Changing an antibody Fv against a DUF1904 domain-containing protein

Target, a DUF1904 domain-containing protein: MPHIVFRGITTEQLKHISKPLVEELAEICECGTDNFTLELPSSTFVFNGEEIEAFPLIEVKWFERGQEIRNRFAKAITTYVMDFGLPEVEVVFTVFTESAYYINGKHCAS

Starting Fv, numbered sequentially along each chain: VH: QVQLQQSGTELVMPGASVKMSCKASGYNILRYTIHWVKQRPGQGLEWIGSIFPKNGRISHNEKFKGKATLTVDESSSTAYMQLSSLTSEDSAVYFCSRQDRTTTLLDYWGQGTSVTVSS VL: DIVLTQSPAILSVSPGERVSFSCRASQNIDSLLHWYQQRTNESPRLIIKYASELESGIPSRFSGSGSGTDFTLSINSVESEDIADYYCQQSPKLPYTFGGGTKLELK

A model of the two together, with the target as the first chain:
């Protein structure tokens, strides 16, 4: 159920890497590729009172799988994004709580 | 107005080194990657490499590893490329270009520096 | 490395004619292909981005099409100021690579 939010790249770039990246991430997690959601929201970056250019900022929202898997996830995302020639990539992780995640009105903790 | 101003024409001897400059104005040089591109007469454009001034990260085309050295002087807003062990194959026009931070497009170009390696 | 092959090497046309430039990629690059114009003694100038998007300030007689491996730049009605070399460039993967170029000249 990883939900990956990309900022600071283009739709064309995300579409280009989406299949190979998800295939690699699914292997790392030992799960199906249908467990992944990729999102590219419209965003405005602001610093010191001014709009600034976006930069690659990727947020992985998931159920925790430990530091080793997290490192491999972050490395894979970073590699694919940097291959476009982007000079900096930030990857952050946000962990879901099972009792706070609902599908059709039912939470994931039984 | 974004401008990239490159240093002037170089006539150099084989085996020597040359260092050319690319002075940025109209924007914060720290925030954008500078790319270097080679163009030989009768041949197309060839990507040499890039440097991100904020953190010094360098990417090279493998073909130019050891040939081209990329640096930046933050205080003068100037990027540099040094070519070593010059041969006639290095006779070319060399461009610097600024890369857009998200699209990766090379949207601003310097006027080029011509290097001629004499026999 | 991704190889871009441009054809033909030279296009000779009369003013007002429609012309097309071909660029073929050695592997799928989706729409991550860009076109540059370079007039004699000038630096390259971006004209088409993402295969089909016209760069700001470029005349509407220029257009681009294609996806995957086959790409086309077109000029609907050539003007004398369009005489230049034209290059395609791919951006999905380092090292960036350019096509060999197509020279546009007047008859």
């Amino acid at each position: 159920m990883p939900h990956i939010v990309f900022r600071g790249i283009t739709t064309e770039q995300l579409k280009h890497i989406s299949k190979p990246l998800v295939e690699e991430l699914a292997e790392i997690c030992e799960c199906g590729t249908d467990n992944f959601t990729l999102e590219l929201p419209s965003s405005t970056f602001v610093f010191n009172g001014e709009e600034i250019e976006a930069f690659p900022l990727i947020e992985v929202k998931w159920f925790e799988r430990g530091q080793e898997i997290r490192n491999r996830f972050a490395k894979a995302i970073t590699t694919y994004v940097m291959d476009f020639g982007l000079p900096e990539v930030e990857v952050v992780f946000t962990v879901f709580t099972e009792s706070a995640y609902y599908i059709n009105g039912k939470h994931c903790a039984s | 107005q974004v401008q990239l101003q490159q240093s002037g024409t170089e006539l150099v001897m084989p085996g020597a080194s040359v260092k050319m400059s690319c002075k940025a104005s109209g924007y914060n040089i720290l925030r954008y990657t500078i790319h270097w591109v080679k163009q030989r007469p009768g041949q197309g454009l060839e990507w040499i490499g890039s440097i991100f001034p904020k953190n010094g990260r360098i990417s090279h085309n493998e073909k130019f590893k050891g040939k081209a050295t990329l640096t930046v002087d933050e205080s003068s807003s100037t990027a540099y490329m040094q070519l070593s062990s010059l041969t006639s194959e290095d006779s070319a026009v060399y461009f610097c270009s600024r890369q857009d931070r998200t699209t990766t497009l090379l949207d601003y170009w310097g006027q080029g520096t011509s290097v001629t390696v004499s026999s | 490395d991704i190889v871009l092959t441009q054809s033909p090497a030279i296009l000779s046309v009369s003013p007002g004619e429609r012309v097309s430039f071909s660029c073929r990629a050695s592997q799928n690059i989706d729409s991550l292909l860009h076109w540059y114009q370079q007039r004699t003694n000038e630096s390259p100038r971006l004209i088409i981005k993402y295969a089909s998007e016209l760069e700001s300030g470029i005349p509407s007689r220029f257009s681009g099409s294609g996806s995957g491996t086959d790409f086309t730049l077109s000029i609907n009605s050539v003007e004398s100021e369009d005489i230049a070399d034209y290059y395609c460039q791919q951006s999905p993967k380092l090292p960036y690579t350019f096509g060999g170029g197509t020279k546009l000249e007047l008859k």

All structures and outcomes here were computed, with each change judged from a predicted interface rather than measured.

Versus the starting Fv, light p.Pro92Ala was predicted to bind far better. In CDR-L3, alanine lay against the target's helical His16 just as proline had, while light Leu32 gained contact with target Phe84. Removing the rigid ring may have let the light-chain loops settle more comfortably against the target. This design became the baseline.

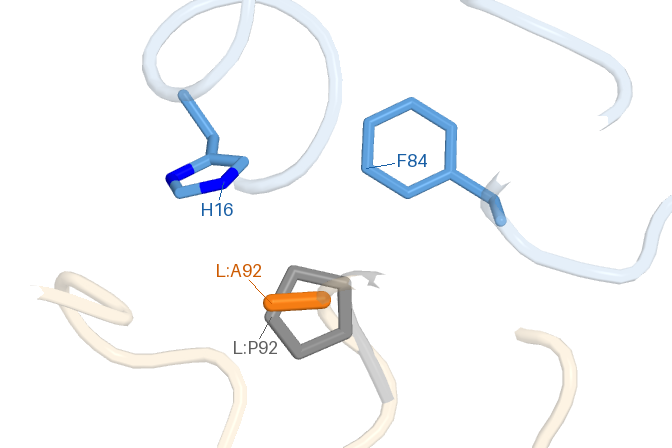
Light p.Pro92Ala beside His16 and Phe84, with the old side chain gray, the new one orange and target residues blue. Throughout, dashed lines are the polar contacts of just the one model drawn; the discussion ignores those that don't recur across predictions.

Light p.Asp30Ser + p.Tyr50Leu gave a better predicted binder. Ser30 in CDR-L1 kept the aspartate's hydrogen bond to target His16 and also nestled against it, while Leu50 in CDR-L2 replaced tyrosine against target Glu12. Shedding a negative charge plausibly suited this acidic target, although heavy Asp100 now sat near target Glu53. Neither change could be credited alone, and both were carried forward.

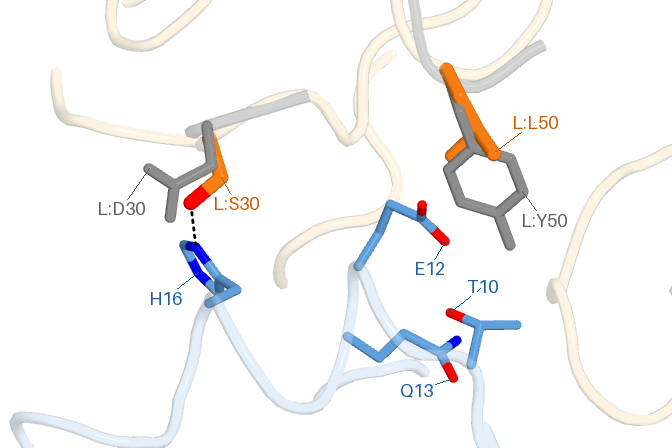
Light p.Asp30Ser + p.Tyr50Leu with target Thr10, Glu12, Gln13 and His16.

With heavy p.Arg31Phe and light p.Leu32Asn + p.Ser91Gly, binding was expected to be far looser than the baseline's. No reliable bound arrangement emerged. Previously, heavy Arg31 had rested on target Ile52, light Leu32 had covered target Glu12, Gln13, His16 and Phe84, and light Ser91 had grazed that phenylalanine. Making the well-packed leucine polar was one suspect, but the changes were inseparable and all were dropped.

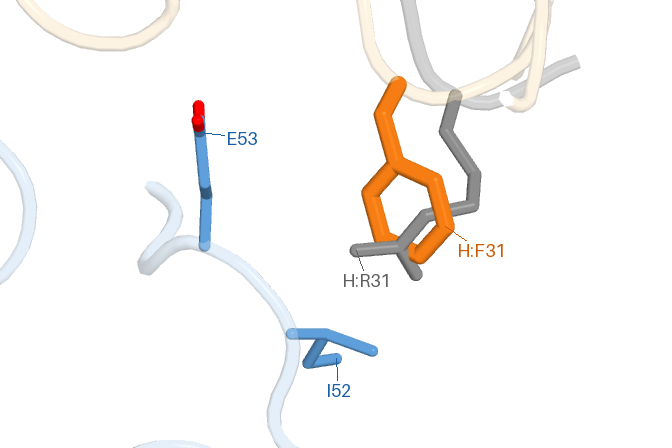
Heavy p.Arg31Phe, laid onto the earlier design's pose, near target Ile52 and Glu53.

Compared with the baseline, light p.Asn28Met was predicted to bind about equally well. Both side chains only brushed target His16 from CDR-L1. Methionine's greasy chain apparently found nothing to bury itself against, and asparagine stayed.

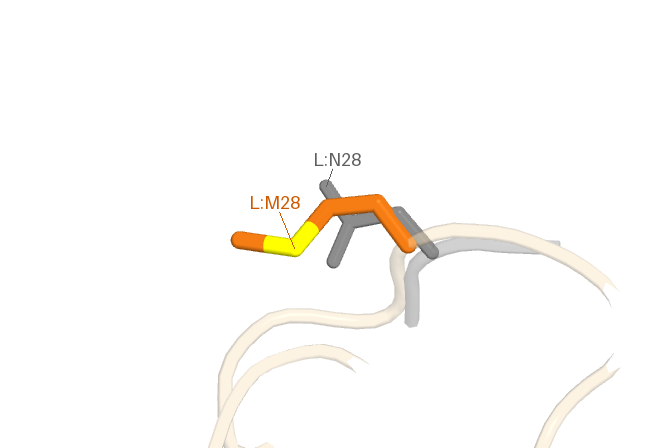
Light p.Asn28Met, with no target residue close enough to draw.

Light p.Ala92Pro made a worse binder in the prediction. The restored proline touched target Phe84 as well as His16, but light Leu32 lost its contact with Phe84, and light Lys93 its contact with target Asp83. This reversal supported the idea that the ring hindered the fit of its neighbours, so alanine was retained.

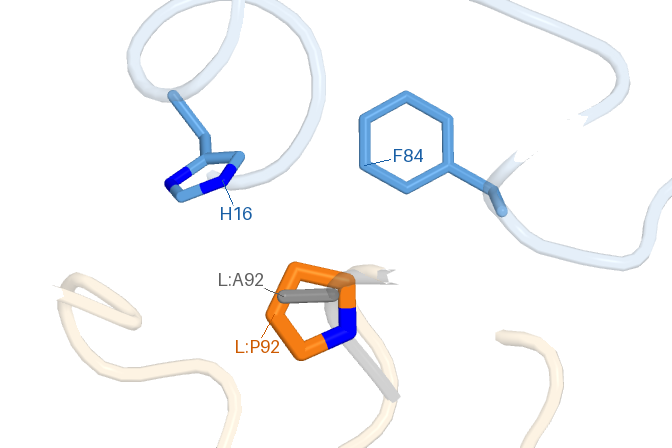
Light p.Ala92Pro beside target His16 and Phe84.

For heavy p.Arg101Lys, predicted binding was about level with the baseline. Arginine in CDR-H3 had lain along target Glu53 and hydrogen-bonded to the backbone of target Ala54. Lysine kept only the Glu53 contact, and heavy Thr104 slipped off target Phe84. A long, positive side chain seemed sufficient beside this acidic loop, even without the hydrogen bond. The baseline kept arginine.

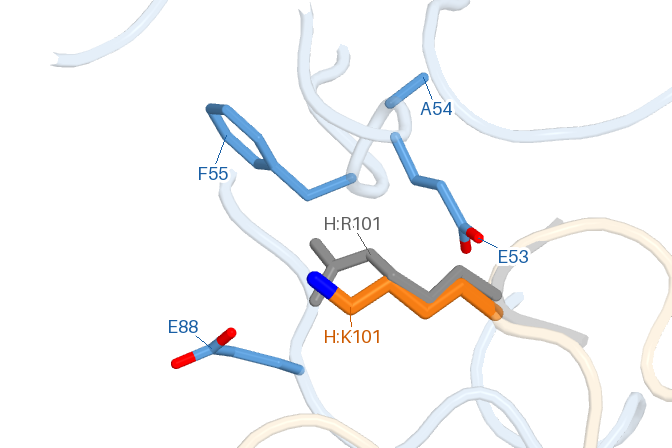
Heavy p.Arg101Lys with target Glu53, Ala54, Phe55 and Glu88.

Against the baseline, heavy p.Arg31Ile + p.Thr103Asn was modelled as binding worse. Isoleucine in CDR-H1 gave up arginine's contact with target Ile52, and Asn103 in CDR-H3 only skimmed target Thr10 and Gln13, whereas threonine had sat against Thr10. Heavy Thr102 traded target Gly8 and Ala54 for Ile9, and light Ser31 reached target Glu12. Either the lost charge or the rearranged CDR-H3 contacts could have been responsible, and neither change was kept.

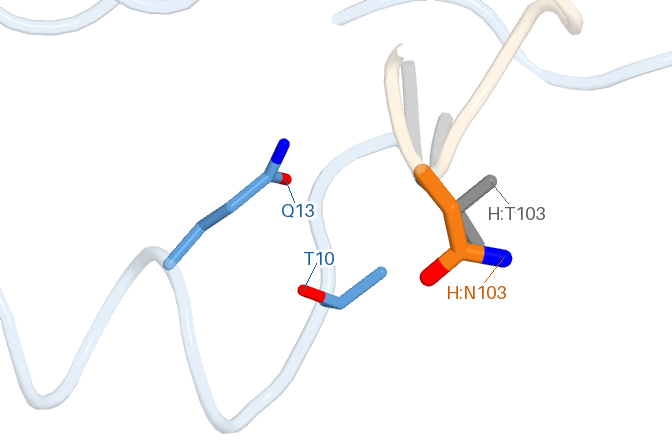
Heavy p.Thr103Asn near target Thr10 and Gln13.

Light p.Ser30Thr + p.Leu32Ile + p.Ser91Asn brought no real change in predicted binding. Threonine preserved serine's hydrogen bond and packing with target His16, and Asn91 remained at the fringe of target Phe84. Isoleucine still covered target Glu12, Gln13 and His16 but missed Phe84, suggesting that this contact alone did not explain the earlier benefit of light Ala92. The baseline stood.

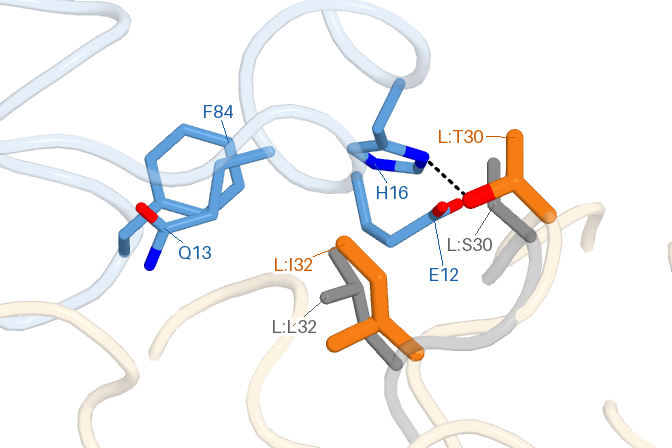
Light p.Ser30Thr + p.Leu32Ile with target Glu12, Gln13, His16 and Phe84.

With light p.Leu50Tyr + p.Glu53Lys, the model could scarcely distinguish binding from the baseline's. Tyrosine leaned on target Glu12 as leucine had, and Lys53 turned a like-charge approach to that glutamate into a salt bridge. Exposed salt bridges often yield little because both partners are already well hydrated, though the two changes might also have offset each other. The pair was not adopted.

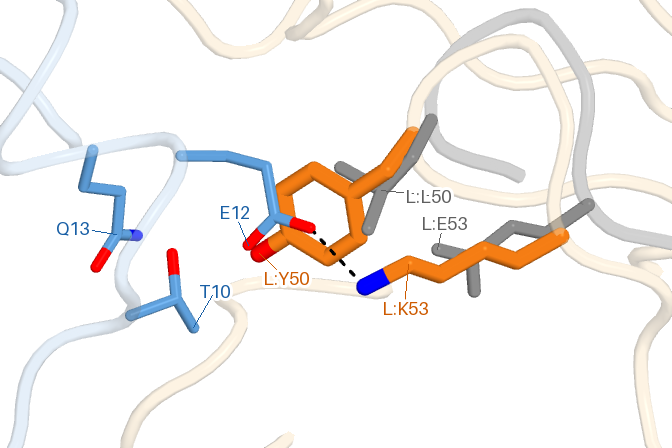
Light p.Leu50Tyr + p.Glu53Lys near target Thr10, Glu12 and Gln13.

Versus the baseline, heavy p.Thr104Trp with light p.Leu50Tyr + p.Glu53Lys was predicted to bind better. Threonine in CDR-H3 had touched target Phe84 and Leu86. Tryptophan spread across target Pro56, Leu86 and Pro87 and hydrogen-bonded to the backbone of target Gly8, a natural fit for a broad nonpolar ring bearing an NH. Light Tyr50 met target Thr10 and Glu12, and light Lys53 again paired with Glu12.

Elsewhere, heavy Arg31 gained a salt bridge to target Glu53, heavy Asp100 no longer crowded that glutamate, and light Tyr96 reached target Gly85, while heavy Lys54 and Arg57 lost some packing. Since the light-chain pair alone had been neutral, tryptophan most likely supplied the gain, at least in their company. All three changes entered the baseline.

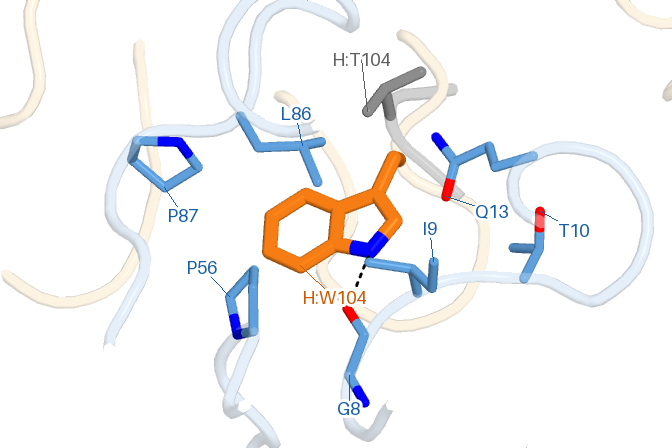
Heavy p.Thr104Trp among target Gly8, Pro56, Leu86 and Pro87.

Heavy p.Phe52Trp with light p.Tyr50Pro + p.Leu94Met produced a far worse predicted binder. In CDR-H2, tryptophan kept phenylalanine's contact with target Pro87 but not Glu88, and heavy Arg101 lost its salt bridge to Glu88. Light Pro50 largely let go of target Thr10 and Glu12. Light Met94 kept the backbone hydrogen bond to target Asp83 and extended its packing from Gly85 to Asp83 and Phe84. Looser contact with both glutamates may have outweighed that, but no single cause was isolated. The design was set aside.

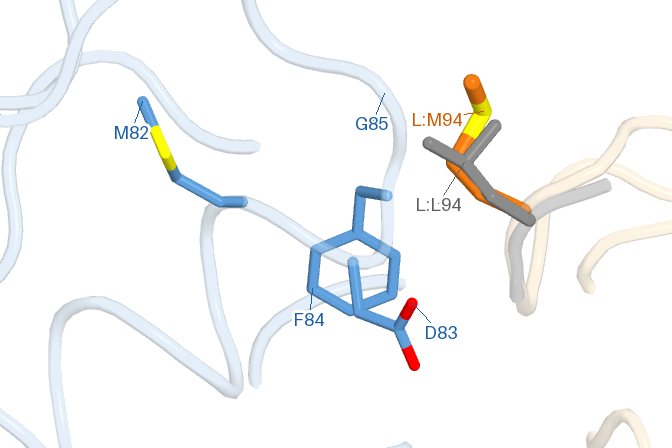
Light p.Leu94Met beside target Met82, Asp83, Phe84 and Gly85.

For light p.Asn28His, expected binding was much the same as the baseline's. Like asparagine and methionine, histidine hardly reached target His16. This position seemed too peripheral to matter and was left unchanged.

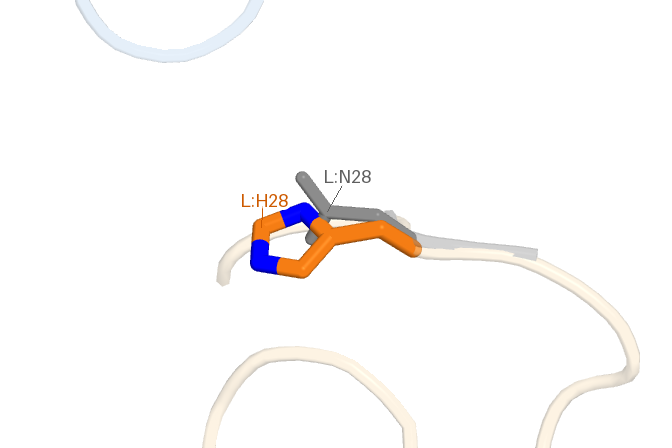
Light p.Asn28His, with no target residue near enough to show.

Relative to the baseline, heavy p.Gln99Val was predicted to bind worse. Glutamine in CDR-H3 had hydrogen-bonded to the backbone of target Gly85. Valine, shorter and nonpolar, made no lasting contact, and light Tyr96 also lost its packing on Gly85. That stretch of backbone apparently needed a polar partner with enough reach, so glutamine stayed.

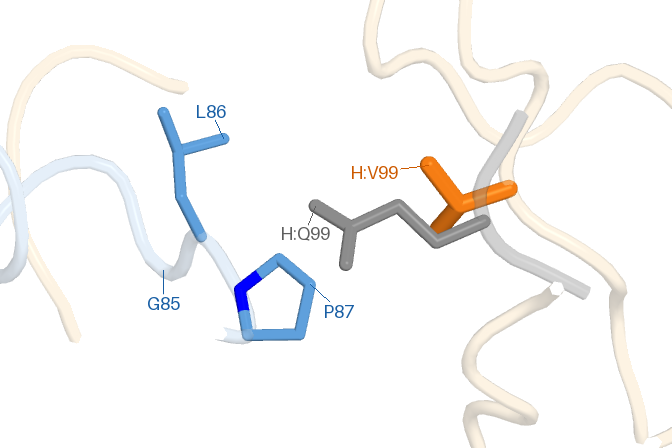
Heavy p.Gln99Val near target Gly85, Leu86 and Pro87.

Heavy p.Tyr32Phe + p.Arg101Phe with light p.Lys53Arg yielded a worse binder in the model. Without its hydroxyl, heavy residue 32 lost both its hydrogen bond and its packing with target Glu53. Phe101 still touched Glu53 but surrendered arginine's hydrogen bond to the target's Ala54 backbone and salt bridge to its Glu88. Light Arg53 maintained the pairing with target Glu12, so the stripped polar groups on the heavy chain were the likelier cause. Nothing was carried forward.

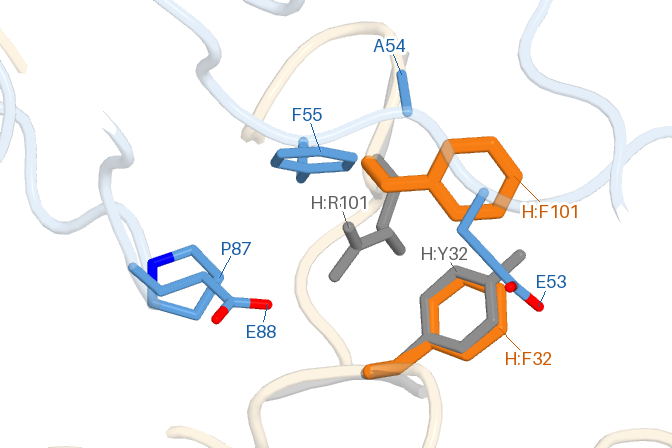
Heavy p.Tyr32Phe + p.Arg101Phe with target Glu53, Ala54 and Glu88.

With heavy p.Arg101Tyr and light p.Tyr50Asn, predicted binding was looser than the baseline's. Tyr101 rested on target Glu53 and Ala54 without arginine's hydrogen bond or salt bridge, and heavy Tyr32 came away from Glu53. Light Asn50 kept target Glu12 but lost Thr10. Lysine had been tolerated at heavy 101 in an earlier baseline, whereas both designs with an aromatic there fell back. That suggested charge mattered, although neither aromatic was tried alone. The baseline held.

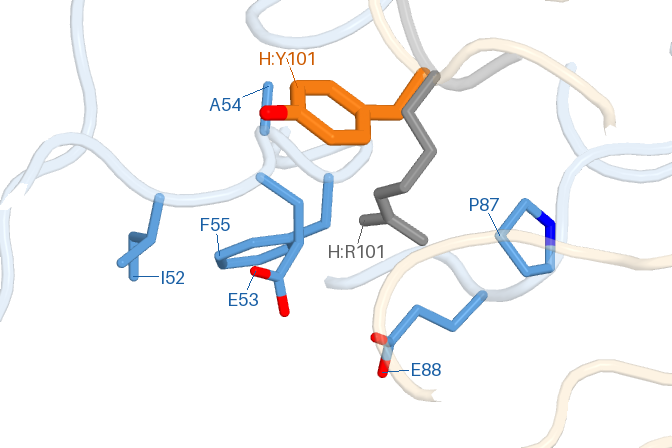
Heavy p.Arg101Tyr with target Glu53, Ala54 and Glu88.

Set against the baseline, heavy p.Trp104Ser with light p.Leu32Phe was predicted to bind far worse. Serine forfeited the hydrogen bond to target Gly8 and the broad nonpolar packing, merely grazing target Gln13, Phe84 and Leu86. Heavy Arg31 and Tyr32 both lost their bonds to target Glu53, though heavy Arg101 gained a salt bridge there. Light Phe32 touched the same residues as leucine. Losing the tryptophan was the readiest explanation, but strain from the bulkier phenylalanine could not be excluded. Both changes were discarded.

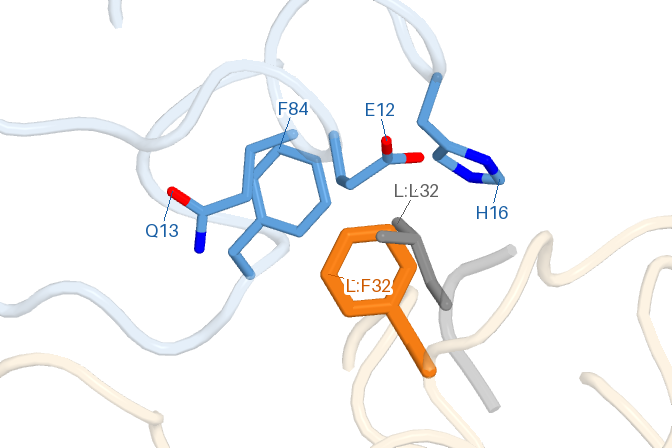
Light p.Leu32Phe against target Glu12, Gln13, His16 and Phe84.

Heavy p.Thr103Ile with light p.Lys93Arg gave a worse predicted binder. Old and new side chains alike made only glancing contact, heavy 103 with target Thr10 and light 93 with target Asp83. Heavy Arg101 lost its salt bridge to target Glu88, but the local contacts did not explain why. Neither change was kept.

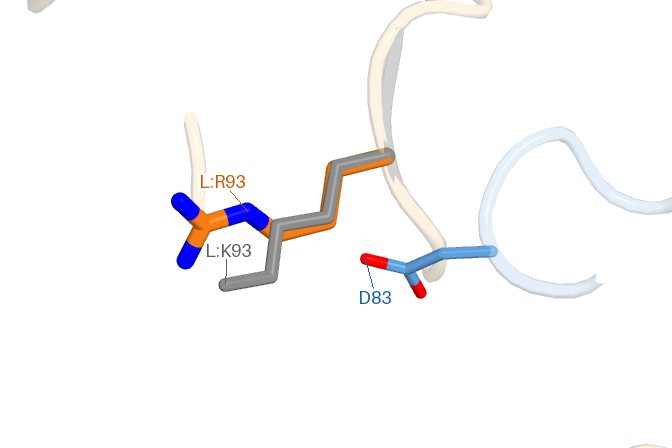
Light p.Lys93Arg near target Asp83.

For light p.Leu94Tyr, binding was expected to be far looser than the baseline's. Tyrosine in CDR-L3 preserved the backbone hydrogen bond to target Asp83 and the packing on target Gly85, and even added a hydrogen bond to the Gly85 backbone. These contacts did not account for the drop, though the larger, stiffer side chain may have fitted poorly. Leucine stayed.

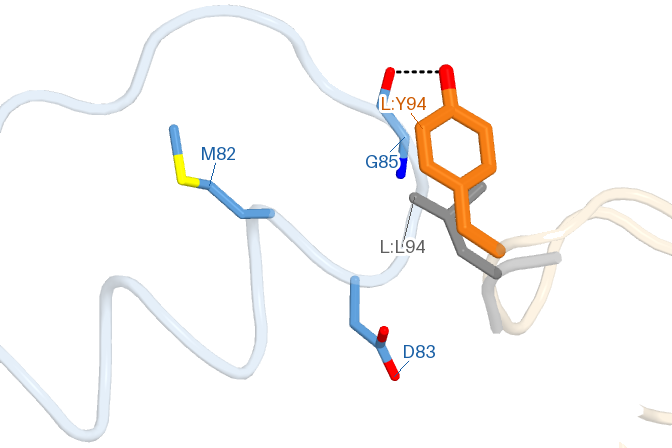
Light p.Leu94Tyr beside target Met82, Asp83 and Gly85.

The best design overall carried heavy p.Thr104Trp and light p.Asp30Ser + p.Glu53Lys + p.Pro92Ala, with light 50 back at tyrosine. It had a confidently modelled interface and was predicted to bind far better than the starting Fv.

Final Fv: VH: QVQLQQSGTELVMPGASVKMSCKASGYNILRYTIHWVKQRPGQGLEWIGSIFPKNGRISHNEKFKGKATLTVDESSSTAYMQLSSLTSEDSAVYFCSRQDRTTWLLDYWGQGTSVTVSS VL: DIVLTQSPAILSVSPGERVSFSCRASQNISSLLHWYQQRTNESPRLIIKYASKLESGIPSRFSGSGSGTDFTLSINSVESEDIADYYCQQSAKLPYTFGGGTKLELK

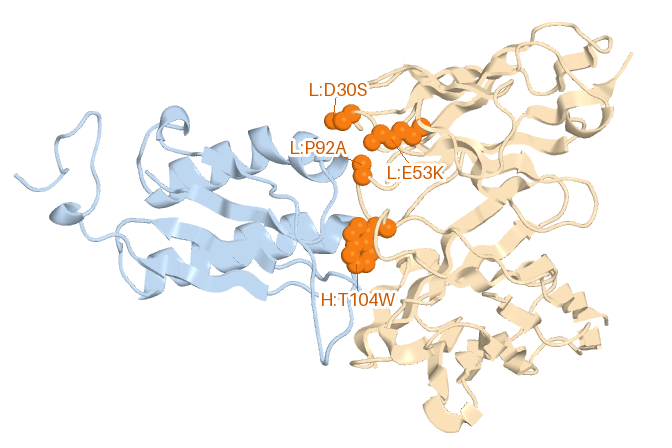
The final complex, with the target pale blue, the Fv pale orange and side chains that differ from the start as orange spheres.

Taken together, the predictions favored tryptophan at heavy 104, covering the target's Pro56, Leu86 and Pro87 while bonding to its Gly8 backbone, and glutamine at heavy 99, reaching the target's Gly85 backbone. Around target Glu53 and Glu88 they favored positive or hydrogen-bonding partners, supplied by heavy Arg31, Tyr32, Lys54 and Arg101, with heavy Phe52 packed alongside.

On the light chain they favored alanine at 92, a small hydroxyl side chain at 30 for target His16, and leucine or isoleucine at 32 along the same helix. Light Leu94 and Tyr96 held the target's Asp83 to Gly85 stretch. Light Lys53 complemented target Glu12 without a demonstrated benefit of its own, and light 28 offered little.

The clearest things to avoid were proline at light 92, tyrosine at light 94 and valine at heavy 99. Less certainly, because the changes came in groups, the predictions also disfavored shrinking heavy 104 or placing uncharged, bulky residues at heavy 31 and 101, opposite the target's glutamates.